Side-chain replacements in a minibinder against a BrnT family toxin

How can a binder cover exposed hydrophobic side chains while satisfying the backbone groups and mixed charges around them? That is the problem posed by this site on a BrnT family toxin from Thalassospira, approached here with a 93-residue helical minibinder. All structures are computer models, and all effects on binding are predicted from them rather than measured.

Target sequence: MYEWDDSKNKLNAEKHGVAFEQMERFDWDTAFIIPDDRHTELRWFAIGFIGHRVYAVAFAERGDKVRIISLRKANKREQKRYSDVQT

Starting binder: SEDEERFLEKDENGITPREVMEQMNRLFREYLELIARLGAAEAARIVRARVAEMRRRHPRHFRVFRRVFLDGPGNEEEDDEDNEELYERVKRR

Folding the sequences together gives this model.
């Protein structure tokens, strides 16, 4: 289901302390997903739970797979905005 | 910043940021359906046009969303706090 560049996963883990493998636990059902059309390739930004923490993921769809571009814990501002839009 | 403080305000048409974000969330599901039916390239072209239309209808909300979620402030770091209370609110019914 997911794919990624292994070297970018390593860099992401060094930078953010989160490996892309954690996406297997991402809860899409309660995620908030917005389009990112700033690039030549259509990308998406999602904010949602892995376990009991809120994460931010940038991704693109590649055929039948989700290509992970970056993954990190949500900052306080993002967490607040996610909370604001939930019931 | 003023844009960030106005995140929850209705626009001039009485439309809330929540309503626009719900439209974006639905658009993602439609995108997946379009990929299955038409292939990724055509689906992306359709969705880009839909995003452009939504931006034209809700210019203030899109400016704020871009600033808050996509561009982000450079000096705010990751939050290490557990979101236990938020998790319970989102997951309980």
């Amino acid at each position: 289901m997911y794919e990624w560049d292994d070297s970018k996963n390593k860099l992401n883990a060094e930078k953010h302390g989160v490996a892309f493998e954690q996406m297997e636990r991402f809860d899409w059902d309660t995620a908030f997903i917005i389009p990112d059309d700033r690039h030549t390739e259509l990308r998406w930004f999602a904010i949602g739970f892995i376990g009991h923490r809120v994460y931010a993921v940038a991704f693109a769809e590649r055929g039948d797979k989700v290509r992970i571009i970056s993954l990190r814990k949500a900052n306080k501002r993002e967490q607040k905005r996610y909370s604001d839009v939930q019931t | 910043s003023e844009d960030e403080e106005r995140f929850l305000e209705k626009d001039e048409n009485g439309i809330t940021p929540r309503e626009v974000m719900e439209q974006m969330n639905r658009l993602f599901r439609e995108y997946l359906e379009l990929i299955a039916r038409l292939g990724a390239a055509e689906a992306a072209r359709i969705v880009r046009a839909r995003v452009a239309e939504m931006r034209r209808r809700h210019p203030r909300h899109f400016r704020v969303f871009r600033r808050v979620f996509l561009d982000g402030p450079g000096n705010e770091e990751e939050d290490d706090e557990d979101n236990e209370e938020l998790y319970e609110r989102v997951k309980r019914r």

Each variant is made from, and compared with, the current lead, initially the starting binder. Residues belong to the binder unless marked as the target's.

1. Leu8 touches target Asp84, and Met21 rests against target Phe32 and Val85. Could Leu8 to Lys with Met21 to Trp cost the binder some of its grip? Prediction: No, the grip stays about as before. Lys8 has no steady partner and Trp21 meets target Arg81; new contacts elsewhere may offset the losses. Neither replacement is kept.

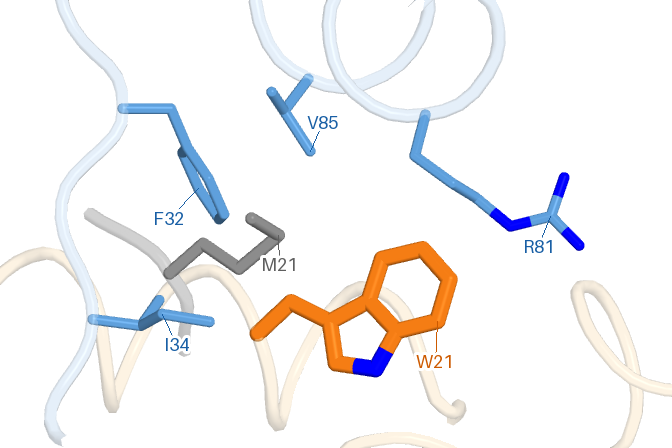
Met21 to Trp, with the old side chain gray, the new one orange, and target Phe32, Ile34, Arg81 and Val85 blue. In every panel, a dashed line is a polar contact in that particular model; the discussion ignores those that don't recur across predictions.

2. Glu78, in a loop, grazes target Lys73. Does Glu78 to Asp render the binder less effective? Prediction: No; about equally effective. Asp78 makes no lasting contact, and there is probably little to lose here. The current lead stands.

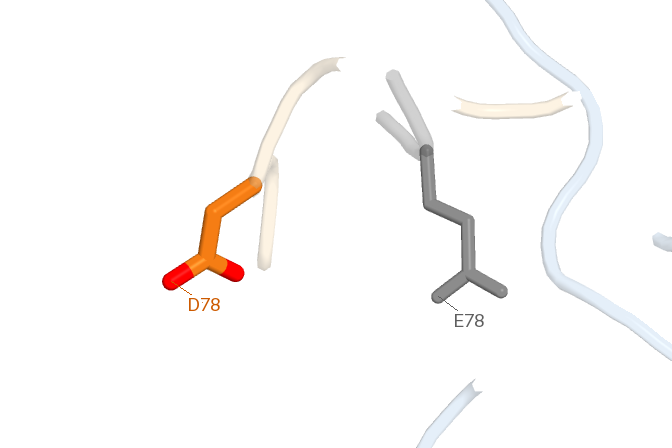
Glu78 to Asp, superimposed, with no target residue near enough to draw.

3. Arg48, in helix 3, hydrogen-bonds to the backbone of target Asp37, His39 and Thr40. How would you characterise the impact of Arg48 to Asn on the bound state? Prediction: The bound state is destabilised. Asn48 only brushes target Leu42 and seems too short to reach that loop's backbone. Arg48 stays.

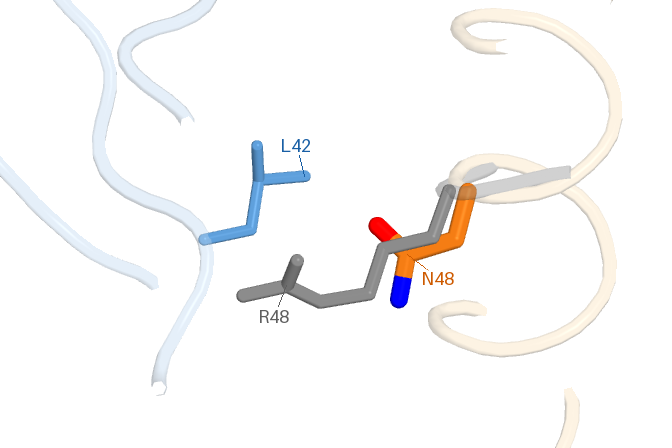
Arg48 to Asn, superimposed, beside target Leu42.

4. Phe28, in helix 2, lies against target Ile33, Trp44 and Phe59; Leu70 contacts target Asp36, Arg38 and Phe45. True or false: Phe28 to Leu with Leu70 to Tyr would cost some binding. Prediction: True, a great deal is lost. Both positions keep those neighbours, but position 70's hydrogen bond shifts from target Arg38 to Pro35, and Asp71 loses its salt bridge to target Arg38. Either the missing ring or the bulkier tyrosine could be responsible, and both replacements are dropped.

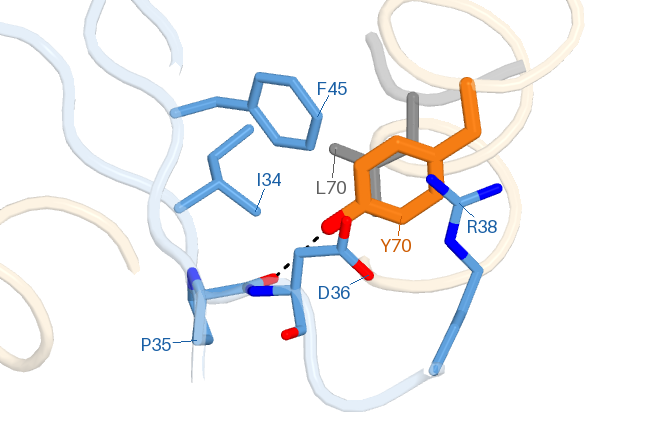
Leu70 to Tyr among target Ile34, Pro35, Asp36, Arg38 and Phe45.

5. Phe28 covers that same hydrophobic patch, while Glu77 skims target Asn75 and Lys76. Could Phe28 to Asp with Glu77 to Arg cost the binder some grip? Prediction: Yes, the grip loosens. Asp28 loses target Trp44 and Phe59 and sits near target Glu61; Arg77 finds no steady partner. Lost packing and repulsion between acids are plausible causes, though neither replacement is tested alone. The current lead remains.

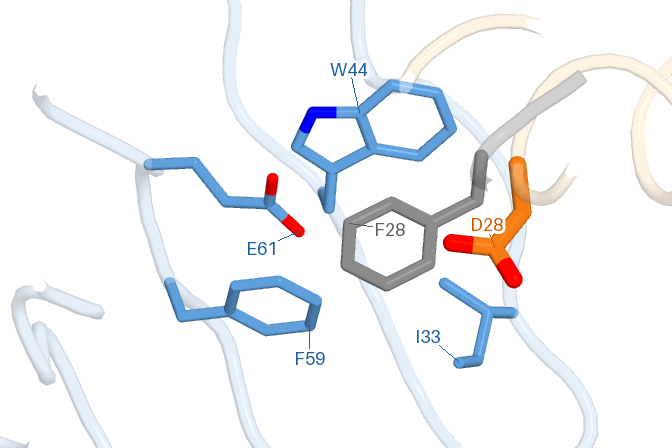
Phe28 to Asp with target Ile33, Trp44, Phe59 and Glu61.

6. Glu4 and Glu76 both form salt bridges with target Arg77, and Glu4's backbone hydrogen-bonds to target Arg81. Does Glu4 to Arg with Glu76 to Leu render the binder less effective? Prediction: No; about equally effective. Neither new residue holds a contact, suggesting that these bridges add little, perhaps because water competes for the charges. The pair is not adopted.

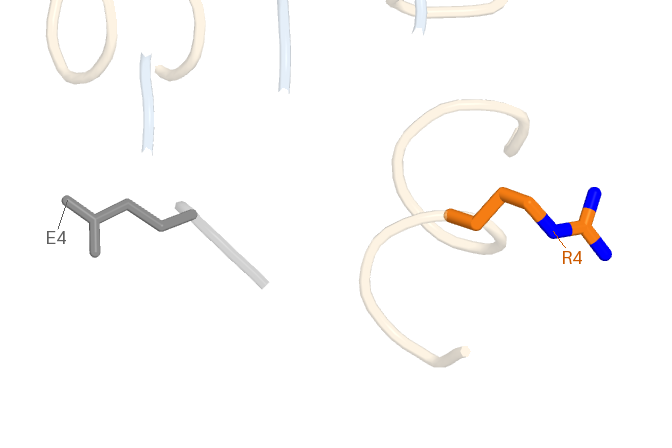
Glu4 to Arg, superimposed, with no target residue within drawing range.

7. Glu76 pairs with target Arg77, and Glu78 lightly touches target Lys73. How would Glu76 to Asp with Glu78 to Asp affect the bound state? Prediction: It is essentially unaltered. Both shorter acids lack steady contacts, again suggesting that these loop positions contribute little. Both glutamates stay.

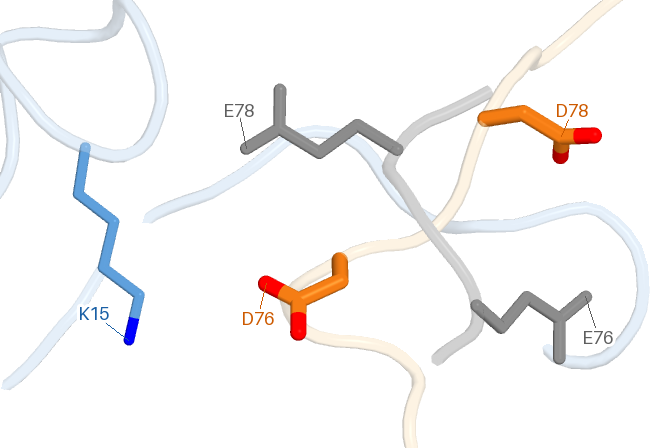
Glu76 to Asp and Glu78 to Asp, superimposed, with target Lys15.

8. Ala40, in helix 3, has no steady contact with the target. True or false: Ala40 to Arg would cost some binding. Prediction: False; the design gains binding. Arg40 forms a salt bridge with target Glu41 and a hydrogen bond to the backbone of target Glu61. These links, made possible by the longer side chain, apparently outweigh the nearby positive charge of target Arg62. This variant becomes the current lead.

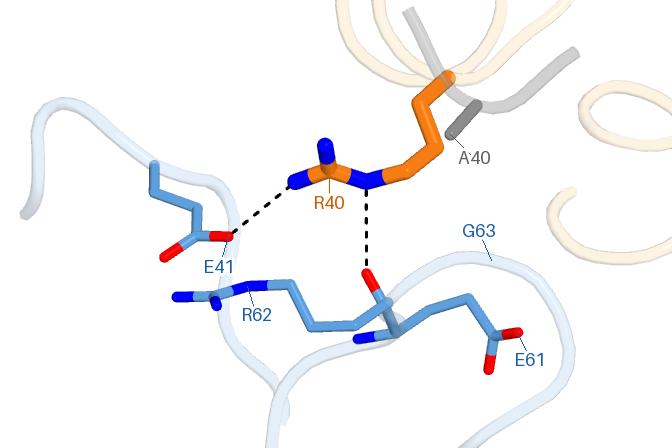
Ala40 to Arg with target Glu41, Glu61, Arg62 and Gly63.

9. Arg66, in helix 4, leans on target Arg38 despite their like charges. Could Arg66 to Glu cost the binder some grip? Prediction: Yes, the grip loosens. Glu66 gives up that contact and lies near target Asp37. Because this target loop carries both charges, the reversal probably trades one repulsion for another while sacrificing packing. Arg66 stays.

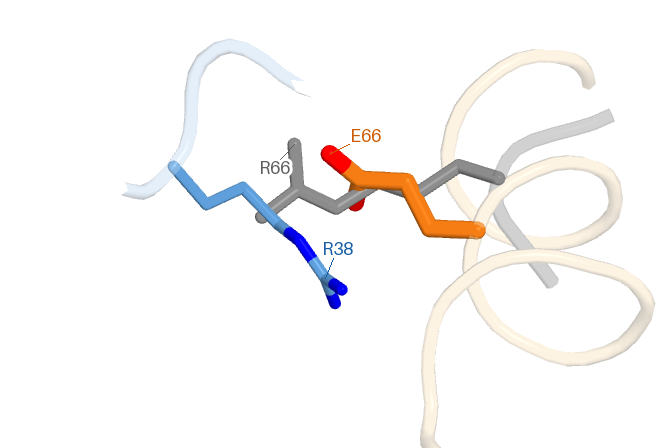
Arg66 to Glu beside target Arg38.

10. In the current lead, loop residue Asp82 only brushes target His52 and Arg53. Does Asp82 to Asn render the binder less effective? Prediction: No; about equally effective. Asn82 has no steady partner, and the charge appears dispensable. The replacement is not carried forward.

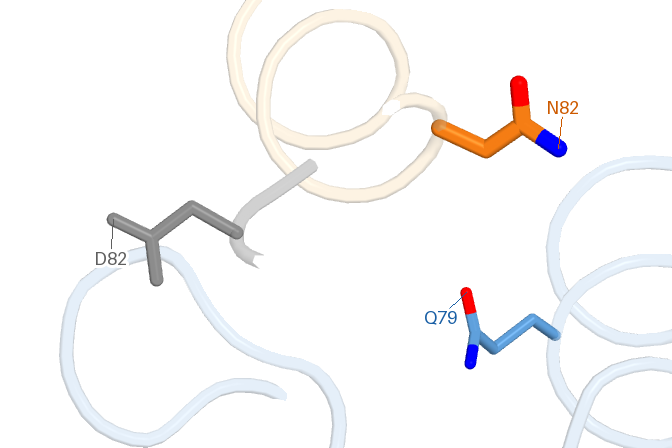
Asp82 to Asn, superimposed, with target Gln79.

11. Phe7 sits in a loop against the target helix bearing Arg81, Asp84 and Val85. How would you characterise the impact of Phe7 to Glu? Prediction: The bound state is destabilised. Glu7 holds none of these contacts, and Glu4 and Leu8 also lose interactions. The ring probably anchors this stretch in a way that a flexible acid cannot. Phe7 stays.

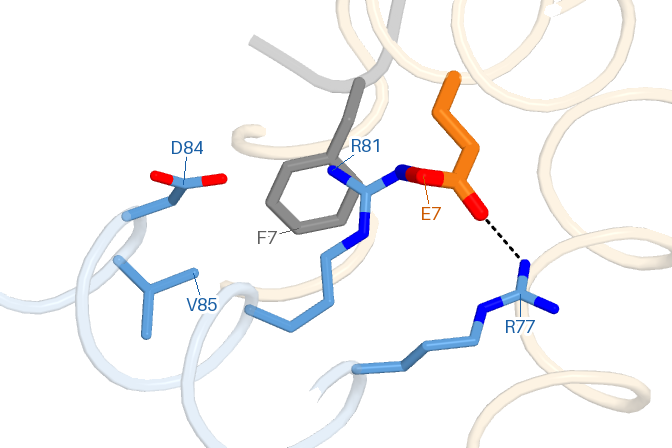
Phe7 to Glu with target Arg77, Arg81, Asp84 and Val85.

12. Asn25, in helix 2, hydrogen-bonds to the backbone of target Ala31 and Ile33, while Arg40 pairs with target Glu41. True or false: Asn25 to Phe with Arg40 to Gln would cost some binding. Prediction: True, and the loss is large. Phe25 touches target Phe32 and Ile33, but its ring cannot supply those hydrogen bonds. Gln40 still reaches the backbone of target Glu61 but forms no salt bridge. Both losses may matter, and the variant is set aside.

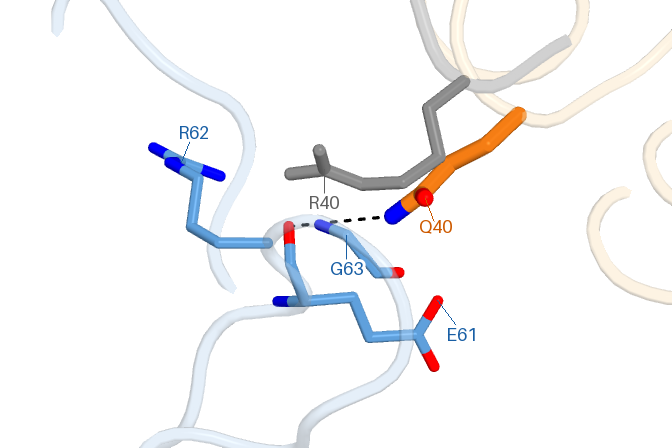
Arg40 to Gln, superimposed, with target Glu61, Arg62 and Gly63.

13. Val51, in helix 3, rests on target Pro35. Could Val51 to Ile cost the binder some grip? Prediction: No, the grip stays much as before. Ile51 also reaches target Asp37, but an extra carbon beside a charged residue probably offers little. Val51 stays.

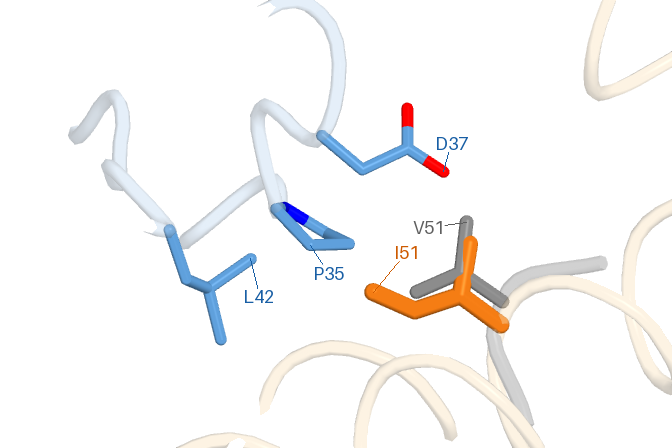
Val51 to Ile with target Pro35, Asp37 and Leu42.

14. Met24 contacts target Ile34 and Pro35, and Phe28 covers target Ile33, Trp44 and Phe59. Does Met24 to Leu with Phe28 to His render the binder less effective? Prediction: No, more effective. Leu24 retains only target Pro35, while His28 keeps the old ring's partners and hydrogen-bonds to target Glu61. A polar ring plausibly suits a hydrophobic patch edged by an acid, although neither replacement can be credited alone. This variant becomes the current lead.

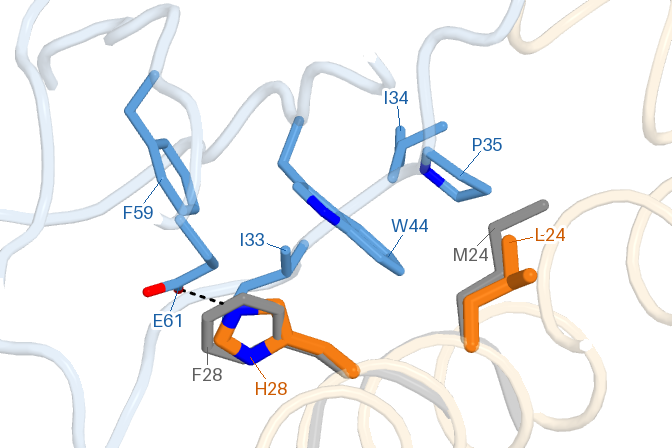
Phe28 to His and Met24 to Leu with target Ile33, Ile34, Pro35, Trp44, Phe59 and Glu61.

15. Val51 meets target Pro35, and Glu78 now grazes target Ala74 and Asn75. How would Val51 to Ile with Glu78 to Val affect the bound state? Prediction: It is practically unaltered. Ile51 keeps the same partner and Val78 settles against target Lys73. Both positions seem tolerant, and the current lead stands.

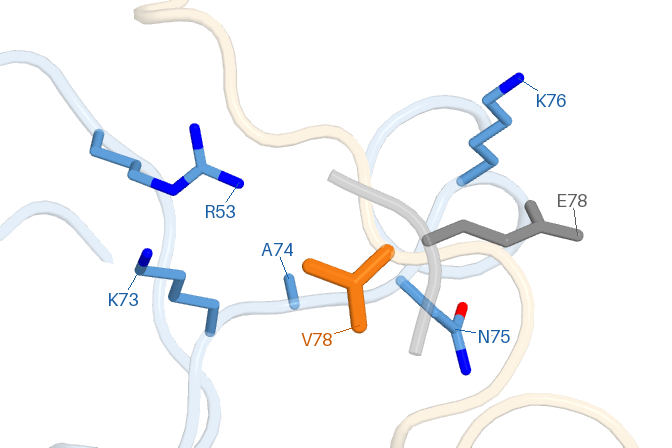
Glu78 to Val with target Arg53, Lys73, Ala74, Asn75 and Lys76.

16. Asn25 bonds to the backbone of target Ala31 and Ile33; Arg89, in helix 5, hydrogen-bonds to target Ser83 and touches target Thr87. True or false: Asn25 to Met with Arg89 to Ile would cost some binding. Prediction: True, binding is lost. Met25 lies against target Phe32 and Val85, and Ile89 scarcely reaches target Thr87. Nonpolar contact probably fails to repay the missing hydrogen bonds, though each position's share is unknown. Neither replacement is kept.

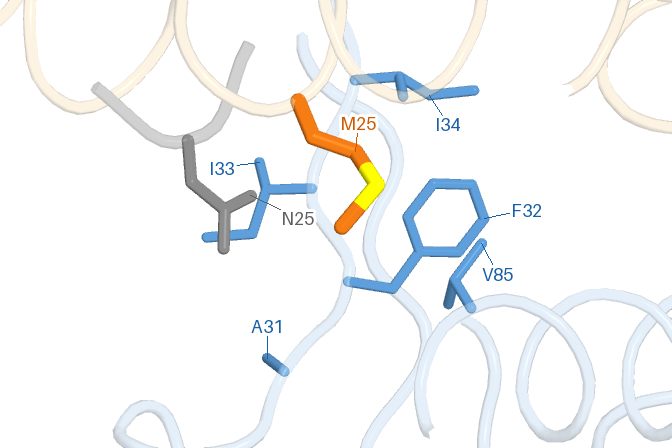
Asn25 to Met with target Ala31, Phe32, Ile33, Ile34 and Val85.

The best design overall is variant 14, which carries Met24 to Leu, Phe28 to His and Ala40 to Arg and is predicted to bind far better than the starting binder.

Final binder: SEDEERFLEKDENGITPREVMEQLNRLHREYLELIARLGRAEAARIVRARVAEMRRRHPRHFRVFRRVFLDGPGNEEEDDEDNEELYERVKRR

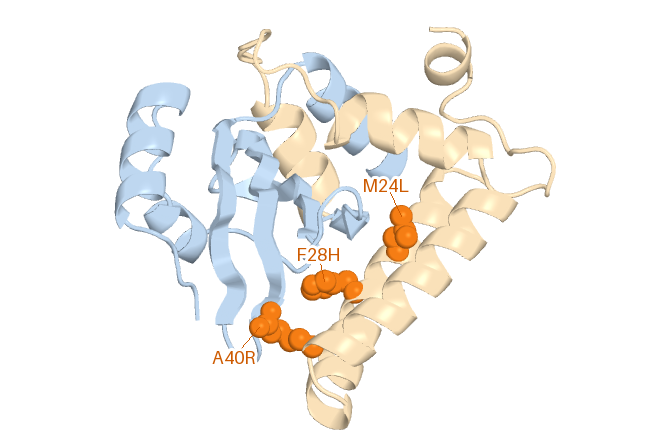
The final complex, with the target pale blue, the binder pale orange and the changed side chains as orange spheres.

For this target, the predictions favor hydrophobic cover bordered by well-placed polar groups. Single replacements give the clearest evidence, supporting long, positive side chains at binder positions 40 and 48, facing target Glu41 and the adjacent loop backbone, an aromatic ring at 7, and arginine over glutamate at 66. Paired replacements suggest a hydrogen-bonding ring at 28 alongside leucine at 24, a small amide at 25 and a hydrogen-bond donor at 89. Phe69, Leu86, Tyr87 and Val90 also cover hydrophobic surface in the model, but remain untested.

The predictions argue against acids at 7 and 66, a short side chain at 48 and, less certainly, removing the ring at 28, enlarging Leu70 or making position 25 nonpolar. The replacements tried at 4, 8, 21, 51, 76, 78 and 82 make little computed difference.